Q: The target is the biotinyl-binding domain of the biotin carboxyl carrier protein of acetyl-CoA carboxylase from Chlamydia muridarum.

Target sequence: GDFIVSPLVGTFYGAPSPESPAFVKPGDIVSEDTVVCIVEAMKVMNEVKAGMAGRVEEVLITNGDPVQFGSKLFRIV

Starting antibody Fv, numbered sequentially along each chain: VH: EVQLVQSGAEVKKPGESLKISCKGSGYNFTGFSIGWVRQMPGKGLEWMGMIVLSNSDPYYSEKFKVQVTISADKSISTAYLQWSSLKASDTAMYYCARKASQNGYPYAYWGQGTLVTVSS VL: DIVMTQTPLSLSVTPGQPASISCRSSQSLLNIFGLNLLHWYLQKPGQSPQLLIYEASKRASGVPDRFSGSGSGTDFTLKISRVEAEDVGVYYCMQSTFTPRTFGQGTKVEIK

A model of the two together, with the target as the first chain:
């Protein structure tokens, strides 16, 4: 399957707020413009879009973990 | 059942190399980072670093950055902590740990520890 | 690195009496969502650390309600309302807001 990757260095968050459900979870259908997570860099929240269509098969990262350019975040089929 | 099982105790001499392991079972190994924590005899817990398994990217505390290598073999669900040349000051208990969930923040699952003794 | 300072470093408690442990961080532990990523662990003699309290005030699964956490920003407190023999060990605070993660020095709790 294909991977949605981080476009920048920062901290991963999978939901828009602590009380909100995750942007996506296994089984969800995404399109290119679907927001899948936030990557925080220097106190700025950066929405990350899927950039492809498909079904989320797996979430590969956890809230609060660091990510780098190209870090695999989600597997898509 | 989520489990982290570490390799057994080691008795080594200064200058020898060593690689200890932490095997994860009962969950999707690639989906969680693994942290490493040192506890020197009679001392407190020290965070050494972690590995984010999706790309096998290590992140280190500055103190340990050049002293150890953190790595993993995803095909056998195992993370590693490695020294190229042990020092007596590396004598300690070493723990691996995993977060409670992908949405959570605290370490909640801990290995049993690997005692490393380095003496001449 | 974020410095975590625990007080006291040692505590001797009569069974059934309360205990209180303070943890102070060198910077605010609030993340971008306003969560305090401060966690408390107990290491009983000869055992691996176990999670007690996470996100400053939430009890981990299976942890008795005599354990409570409070605080925000830089100042945090763990309280044990009635200390029992099984509570003996070393208590650590840990922050996960920043990388590298850091622990406090630990507070040894003993029964007298």
């Amino acid at each position: 399957g294909d991977f949605i990757v981080s476009p920048l260095v920062g901290t991963f968050y999978g939901a828009p707020s602590p009380e909100s459900p995750a942007f996506v979870k296994p089984g969800d259908i995404v399109s290119e413009d679907t927001v899948v997570c936030i990557v925080e860099a220097m106190k700025v929240m950066n929405e990350v879009k899927a950039g492809m269509a498909g079904r989320v098969e797996e979430v590969l990262i956890t809230n609060g973990d660091p990510v780098q350019f190209g870090s695999k975040l989600f597997r898509i089929v | 059942e989520v489990q982290l099982v570490q390799s057994g105790a080691e008795v080594k001499k200064p200058g020898e190399s060593l690689k200890i392991s932490c095997k994860g079972s009962g969950y999707n190994f690639t989906g969680f980072s693994i942290g490493w924590v040192r506890q020197m005899p009679g001392k407190g817990l020290e965070w050494m670093g972690m590995i984010v398994l999706s790309n096998s990217d290590p992140y280190y505390s500055e103190k340990f950055k050049v002293q150890v290598t953190i790595s993993a073999d995803k095909s056998i669900s195992t993370a590693y902590l490695q020294w190229s040349s042990l020092k007596a000051s590396d004598t300690a208990m070493y723990y691996c740990a995993r977060k409670a969930s992908q949405n959570g923040y605290p370490y909640a699952y801990w290995g049993q520890g690997t005692l490393v003794t380095v003496s001449s | 690195d974020i410095v975590m300072t625990q007080t006291p470093l040692s505590l001797s408690v009569t069974p059934g009496q309360p205990a209180s442990i303070s943890c102070r961080s060198s910077q605010s532990l609030l993340n971008i969502f306003g969560l305090n990523l401060l966690h408390w662990y107990l290491q009983k003699p000869g055992q691996s650390p176990q999670l007690l309290i996470y996100e400053a005030s939430k009890r981990a699964s299976g942890v008795p309600d005599r354990f409570s956490g409070s605080g925000s920003g830089t100042d945090f407190t763990l309280k044990i309302s009635r200390v029992e023999a099984e509570d003996v060990g070393v208590y650590y605070c840990m922050q996960s807001t920043f990388t590298p993660r850091t622990f406090g020095q630990g507070t040894k709790v003993e029964i007298k």

A: The complexes are modelled and the binding outcomes predicted from them, so neither is measured.

Q: Does heavy-chain Tyr59Val with light-chain Ile32Tyr disrupt association with the target?

A: Yes, predicted association weakens, and the starting design remains the reference. In CDR-H2, valine still touches target Pro66 but gives up tyrosine's packing and hydrogen bond with target Gln68. In CDR-L1, the new tyrosine keeps target Tyr13 and Met45, trading Glu40 for Pro16 and Ile38. Either change could be responsible.

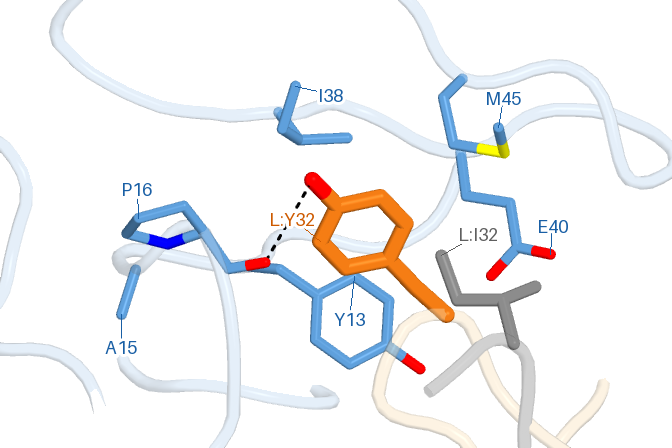
Light-chain Ile32Tyr is shown with the old side chain gray, the new one orange, and target residues including Tyr13, Pro16 and Glu40 blue. Throughout, dashed lines are the polar contacts of just the one model drawn; the discussion ignores those that don't recur across predictions.

Q: Would heavy-chain Gly104Ser be worth keeping?

A: Yes, predicted binding improves, and this mutant becomes the reference. This CDR-H3 position only grazes target Asn63 with either residue, so direct contacts don't explain the gain. Serine allows fewer backbone conformations than glycine and may steady the loop.

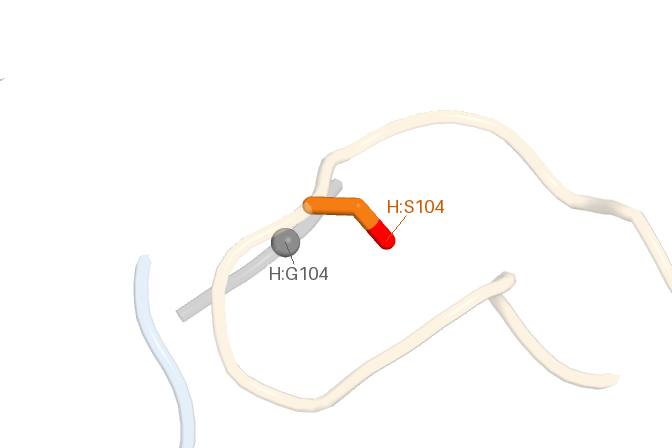
Heavy-chain Gly104Ser is shown with no target residue near enough to draw.

Q: Does the mutant with heavy-chain Ser54Ala and light-chain Leu35Met hold the target more tightly?

A: Seemingly not; its modelled grip loosens, so both changes are dropped. In CDR-H2, alanine still rests against target Leu60 but lacks the hydroxyl that bonded to its backbone. In CDR-L1, methionine meets target Pro18 as leucine did. The missing bond need not be the cause, since the more flexible methionine could carry its own cost.

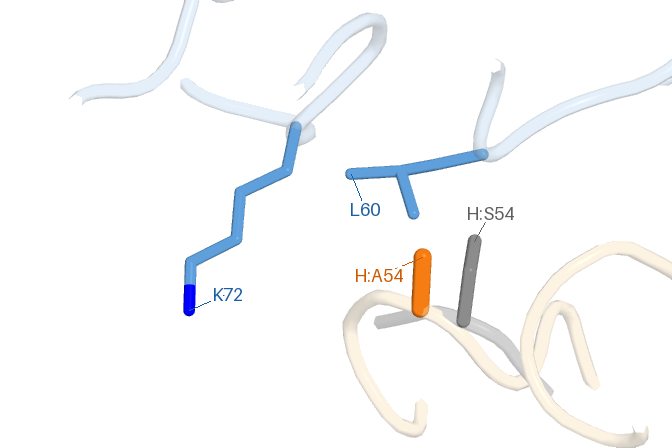
Heavy-chain Ser54Ala appears beside target Leu60 and Lys72.

Q: Would heavy-chain Val52Ile with light-chain Phe33Trp be a gain or a loss?

A: Neither one, by prediction, and the reference stays. In CDR-H2, isoleucine keeps target Ile61 and adds Asp65. In CDR-L1, tryptophan leaves target Met45, reaches Ala15 and Asn63, and hydrogen-bonds to the Pro16 backbone. Hydrogen bonds to target Asp65 and Lys72 disappear elsewhere, possibly offsetting these additions.

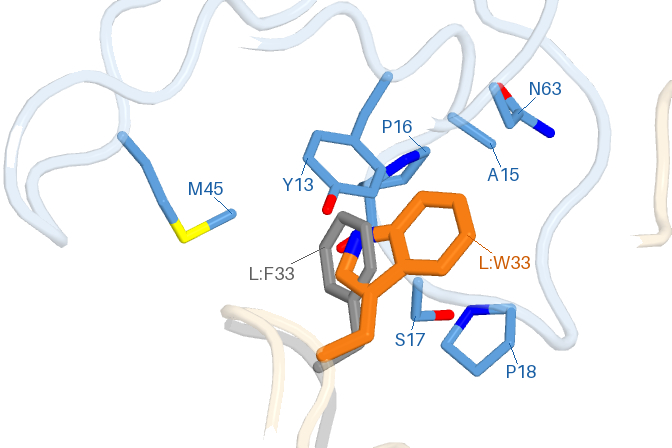
Light-chain Phe33Trp appears with target Tyr13, Ala15 through Pro18, Met45 and Asn63.

Q: Does heavy-chain Met50Tyr with light-chain Ile32Leu disrupt association?

A: Yes, severely in the prediction. In the reference, heavy-chain Met50 in CDR-H2 lies against target Pro66, and light-chain Ile32 against target Tyr13, Glu40, Lys43 and Met45. The mutant cannot be placed reliably on the target, so its contacts are unknown. A rigid ring may fit poorly where methionine can bend, but the leucine could also contribute.

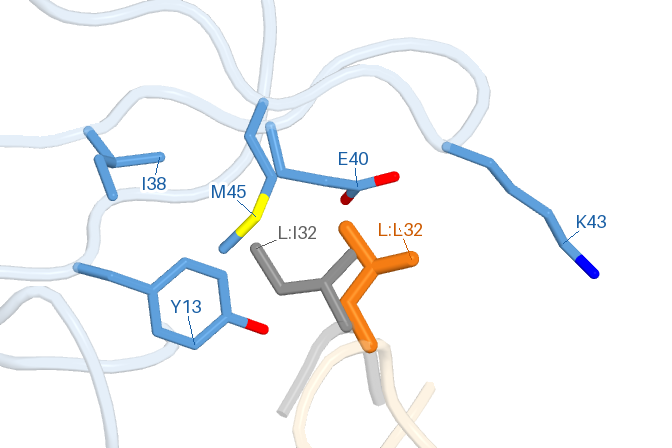
Light-chain Ile32Leu is shown with target Tyr13, Ile38, Glu40, Lys43 and Met45.

Q: If heavy-chain Met50Trp and Tyr59Thr were adopted, would they be worth keeping?

A: No, predicted binding declines sharply. Tryptophan extends methionine's contact with target Pro66 to Gly64 and Asp65. Threonine only skims target Pro66, whereas tyrosine lay along Pro66, Val67 and Gln68 and hydrogen-bonded to the backbone there. The added bulk, the lost coverage or their combination may be at fault.

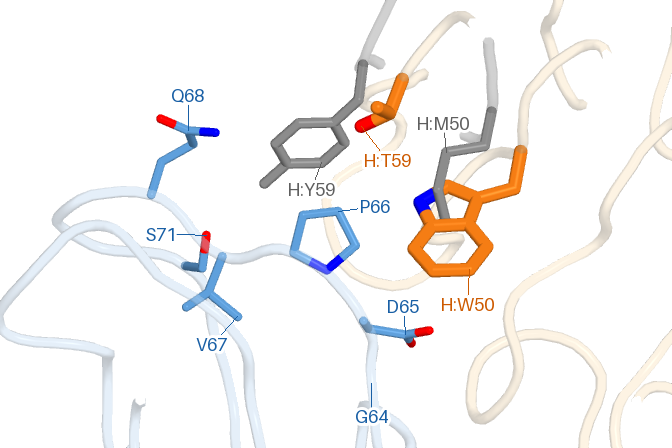
Heavy-chain Met50Trp and Tyr59Thr appear with target Gly64 through Gln68 and Ser71.

Q: Does pairing heavy-chain Tyr59Thr with light-chain Asn31Trp give a tighter hold?

A: Seemingly not; the predicted grip loosens greatly. Light-chain Asn31, in CDR-L1, sits at the fringe of target Tyr13 in the reference, and tryptophan needs far more room. No dependable bound arrangement emerges, so contacts cannot separate that effect from the removal of the heavy-chain tyrosine.

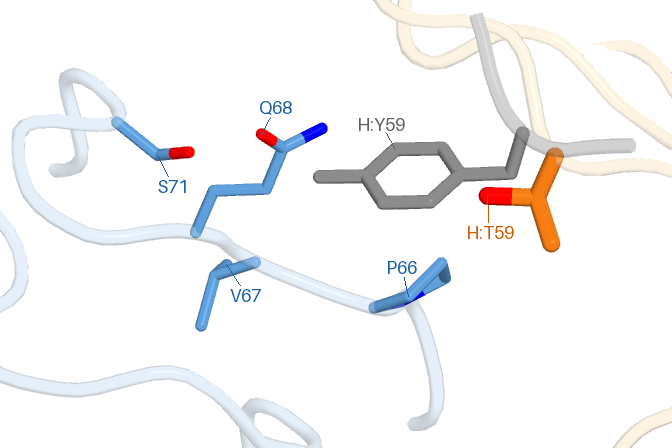
Heavy-chain Tyr59Thr is shown with target Pro66, Val67, Gln68 and Ser71.

Q: Would heavy-chain Tyr59Asp with light-chain Ile32Val be a gain or a loss?

A: A large predicted loss. Aspartate retains only target Pro66 among tyrosine's partners, and the shorter valine lets go of target Lys43. A carboxylate against nonpolar proline, near target Asp65, may be unfavorable, though the two changes are not separated.

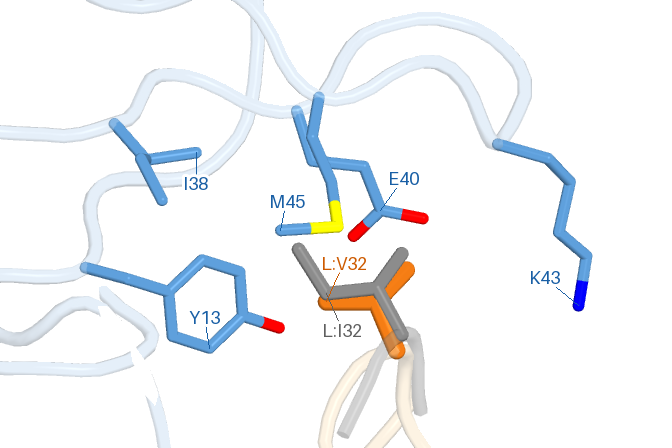
Light-chain Ile32Val appears with target Tyr13, Ile38, Glu40, Lys43 and Met45.

Q: Does heavy-chain Tyr105Phe with light-chain Phe33Trp disrupt association?

A: No, predicted association is promoted, and both changes join heavy-chain Ser104 in the reference. In CDR-H3, phenylalanine covers target Tyr13, Asn63 and Gly64 as tyrosine did, suggesting the hydroxyl is dispensable. Tryptophan exchanges target Pro16 and Met45 for Ala15 and Asn63, and its ring NH can supply the new bond to the Ala15 backbone. Light-chain Asn31 also now bonds to target Tyr13. The same tryptophan brings no gain alongside heavy-chain Val52Ile, so the credit stays with the pair.

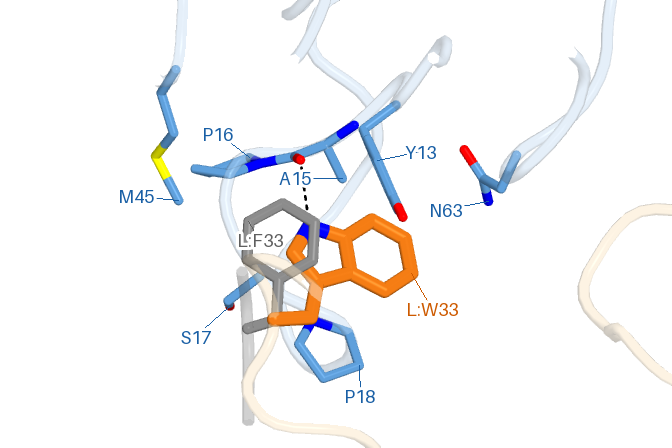
Light-chain Phe33Trp is shown with target Tyr13, Ala15 through Pro18, Met45 and Asn63.

Q: Would heavy-chain Lys99Leu be worth keeping?

A: No, computed binding declines. This CDR-H3 lysine hydrogen-bonds to target Thr62 and the Asn63 backbone, while leucine hardly reaches target Thr62 and Asp65. As the change stands alone, it suggests that this polar, acidic patch prefers a long, positively charged hydrogen-bond donor.

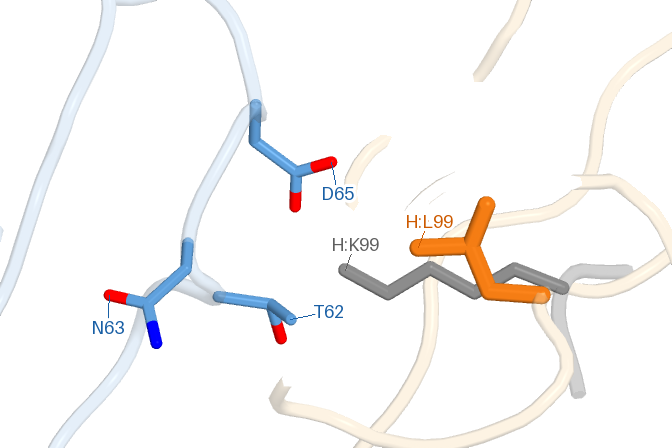
Heavy-chain Lys99Leu appears beside target Thr62, Asn63 and Asp65.

Q: Does the mutant with heavy-chain Asp57Glu and Lys99Arg hold on more tightly?

A: Seemingly not; its predicted grip stays similar, and the reference stands. Arginine preserves lysine's hydrogen bonds and adds a salt bridge to target Asp65. In CDR-H2, glutamate keeps aspartate's bond to target Ser71 and also packs against it. Both changes conserve charge, which may explain the tolerance, although heavy-chain Phe105 loses some packing.

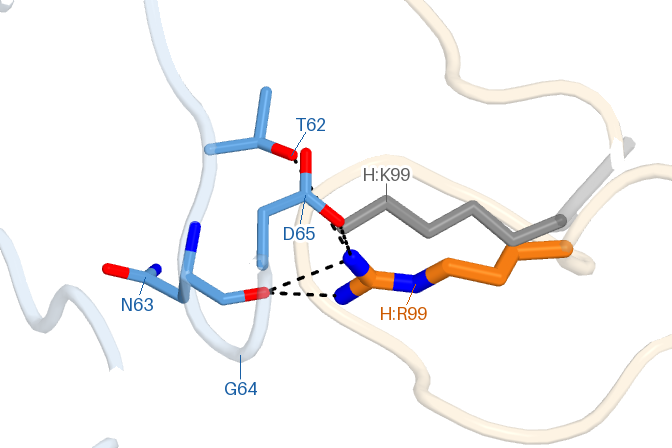
Heavy-chain Lys99Arg is shown with target Thr62 through Asp65.

Q: Would light-chain Ile32Tyr with Trp33Tyr be a gain or a loss?

A: A predicted loss. Light-chain Tyr32 gives up target Glu40 and Lys43 for Ile38 and a bond to the Pro16 backbone. Light-chain Tyr33 keeps the bond to target Ala15 but no longer reaches Asn63. Both mutants containing Ile32Tyr fare worse, which casts suspicion on that change without isolating it.

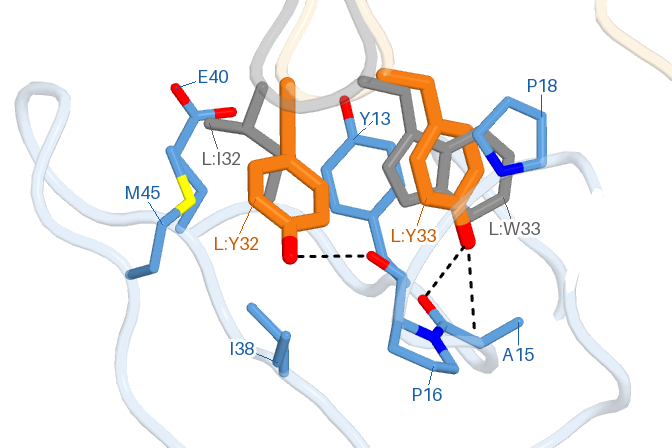
Light-chain Ile32Tyr and Trp33Tyr appear among target residues including Tyr13, Ala15, Pro16 and Ile38.

Q: Does heavy-chain Ser54Gly with light-chain Phe98Tyr disrupt association?

A: No, modelled association improves, and both enter the reference. In CDR-L3, phenylalanine only brushes target Lys43, whereas tyrosine's hydroxyl hydrogen-bonds to it. Glycine surrenders serine's bond to the target Leu60 backbone, but neighboring heavy-chain Val52 and Asn55 settle against target Ile61 and Lys72, respectively. The new bond, a more accommodating CDR-H2 turn, or both could account for the gain.

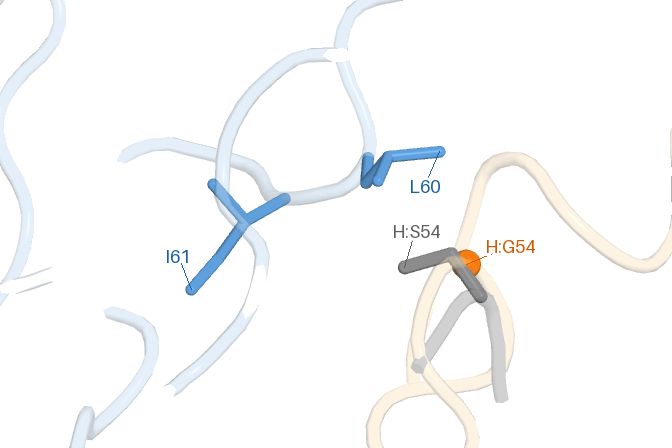
Heavy-chain Ser54Gly is shown beside target Leu60 and Ile61.

Q: If heavy-chain Ser33His and Asp57Thr were adopted, would they be worth keeping?

A: Probably not; predicted binding appears to decline, and neither is kept. In CDR-H1, histidine bonds to target Asp65 just as serine does. Threonine loses aspartate's bond to target Ser71 and finds no lasting replacement. Packing against target Ile61, Lys72 and Lys43 also slips, so the cost may be spread out.

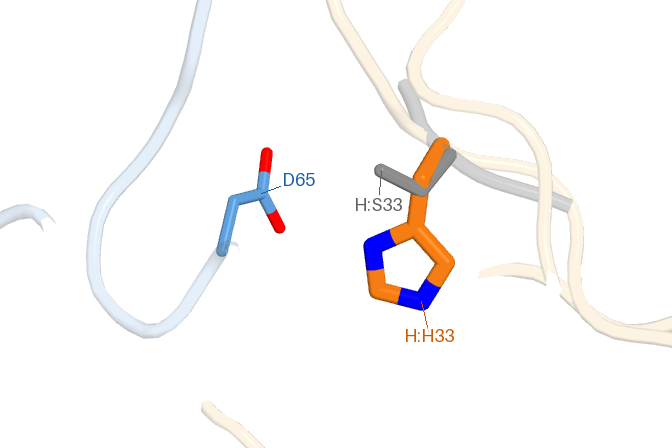
Heavy-chain Ser33His appears beside target Asp65.

Q: Does the mutant with light-chain Ser28Glu and Ile32Met hold on more tightly?

A: Seemingly not; its computed grip is similar, so the reference stays. The CDR-L1 serine is only marginally near target Lys43, and glutamate forms no stable contact despite its complementary charge. Methionine keeps target Tyr13 and Met45 while swapping Glu40 and Lys43 for Pro16 and Ile38, plausibly a comparable nonpolar fit.

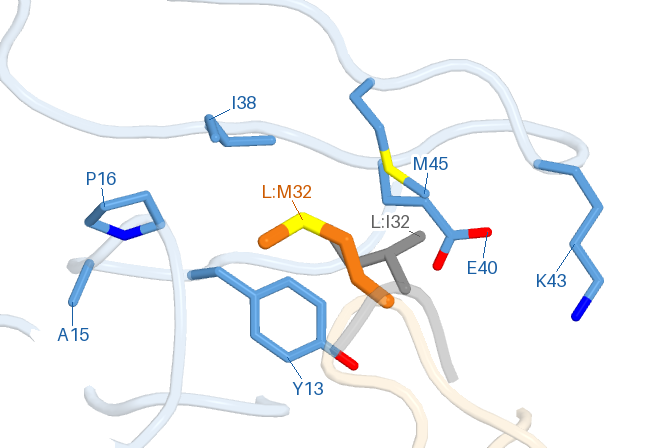
Light-chain Ile32Met is shown among target residues including Tyr13, Pro16, Ile38 and Met45.

Q: Would heavy-chain Asp57Glu with light-chain Tyr98Gln be a gain or a loss?

A: Neither one in the prediction, and neither change is carried forward. Glutamate again maintains the bond to target Ser71, while glutamine loses tyrosine's bond to target Lys43. That suggests the latter bond is not essential, unless the glutamate compensates.

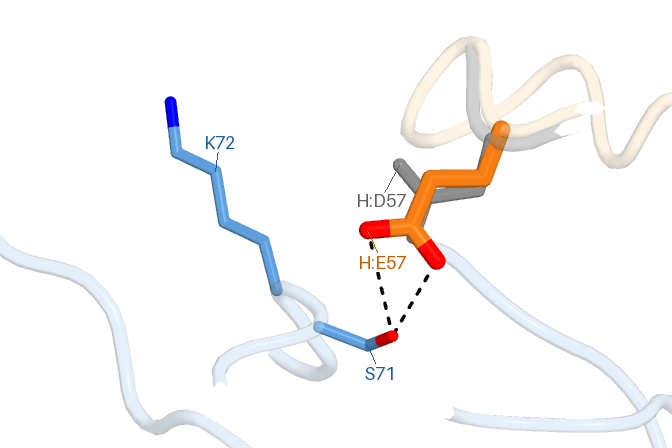
Heavy-chain Asp57Glu appears with target Ser71 and Lys72.

Q: Does heavy-chain Tyr59Ser disrupt association?

A: No, predicted association is about the same, and the reference keeps tyrosine. Serine scarcely meets target Pro66, abandoning the backbone bond and the packing along Pro66 to Gln68. The contacts don't explain why this costs so little. It does caution against blaming the earlier losses on the missing ring alone: the particular replacement, its companion change or the older reference may matter.

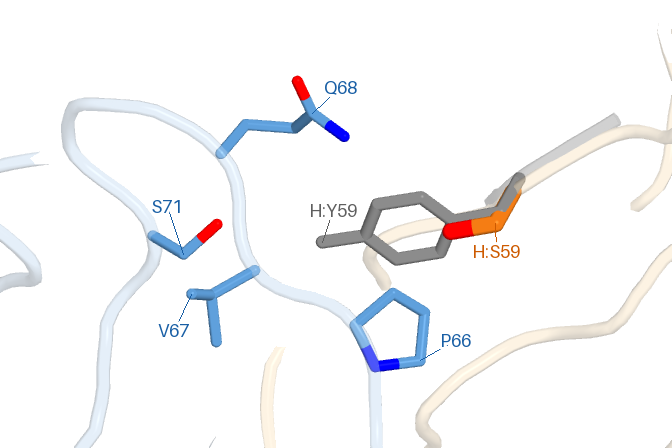
Heavy-chain Tyr59Ser is shown with target Pro66, Val67, Gln68 and Ser71.

Q: Would heavy-chain Phe105Asn with light-chain Ile32Trp be worth keeping?

A: Not especially; predicted binding barely changes, and the reference stands. Asparagine replaces the ring's packing with a bond to the target Asn63 backbone, while heavy-chain Lys99 gains a salt bridge to target Asp65. Tryptophan covers target Tyr13, Pro16, Ile38 and Met45, as methionine did, but light-chain Asn31 loses target Tyr13. These exchanges may roughly cancel.

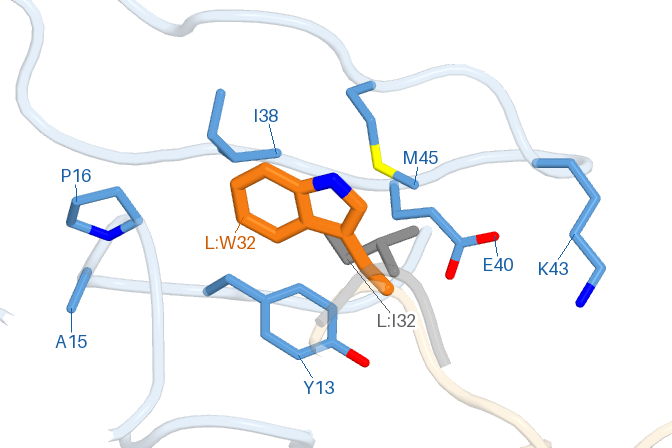
Light-chain Ile32Trp appears among target residues including Tyr13, Pro16, Ile38 and Met45.

Q: Which design ranks highest overall?

A: The one carrying heavy-chain Ser54Gly, Gly104Ser and Tyr105Phe with light-chain Phe33Trp and Phe98Tyr. It is predicted to bind far better than the start, and its interface is modelled with confidence.

Its sequence: VH: EVQLVQSGAEVKKPGESLKISCKGSGYNFTGFSIGWVRQMPGKGLEWMGMIVLGNSDPYYSEKFKVQVTISADKSISTAYLQWSSLKASDTAMYYCARKASQNSFPYAYWGQGTLVTVSS VL: DIVMTQTPLSLSVTPGQPASISCRSSQSLLNIWGLNLLHWYLQKPGQSPQLLIYEASKRASGVPDRFSGSGSGTDFTLKISRVEAEDVGVYYCMQSTYTPRTFGQGTKVEIK

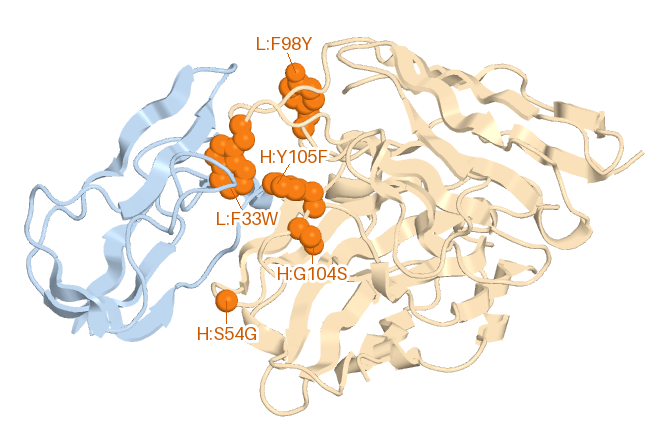
The whole final complex is shown with the target pale blue, the binder pale orange, and side chains that differ from the start as orange spheres.

Q: What does this target want from a binder?

A: The predictions favor polar partners along target Thr62 to Asp65, supplied by heavy-chain Lys99 and Ser33 and light-chain Arg101. Heavy-chain position 99 accepts lysine or arginine, and position 57 accepts aspartate or glutamate facing target Ser71.

Around target Tyr13 and Ala15 to Pro18, they favor aromatic and nonpolar coverage: light-chain Trp33 together with heavy-chain Phe105, supported by light-chain Ile32 and Leu35. Heavy-chain Ser104 is the only isolated improvement, while heavy-chain Gly54 and light-chain Tyr98 help as a pair. Heavy-chain Met50 and Tyr59 cover target Pro66, although serine can replace that tyrosine.

The clearest thing to avoid is leucine at heavy-chain position 99. Aromatics at heavy-chain position 50, valine, threonine or aspartate at heavy-chain position 59, and light-chain Trp31 or Tyr32 also look unfavorable, but that evidence comes only from paired changes.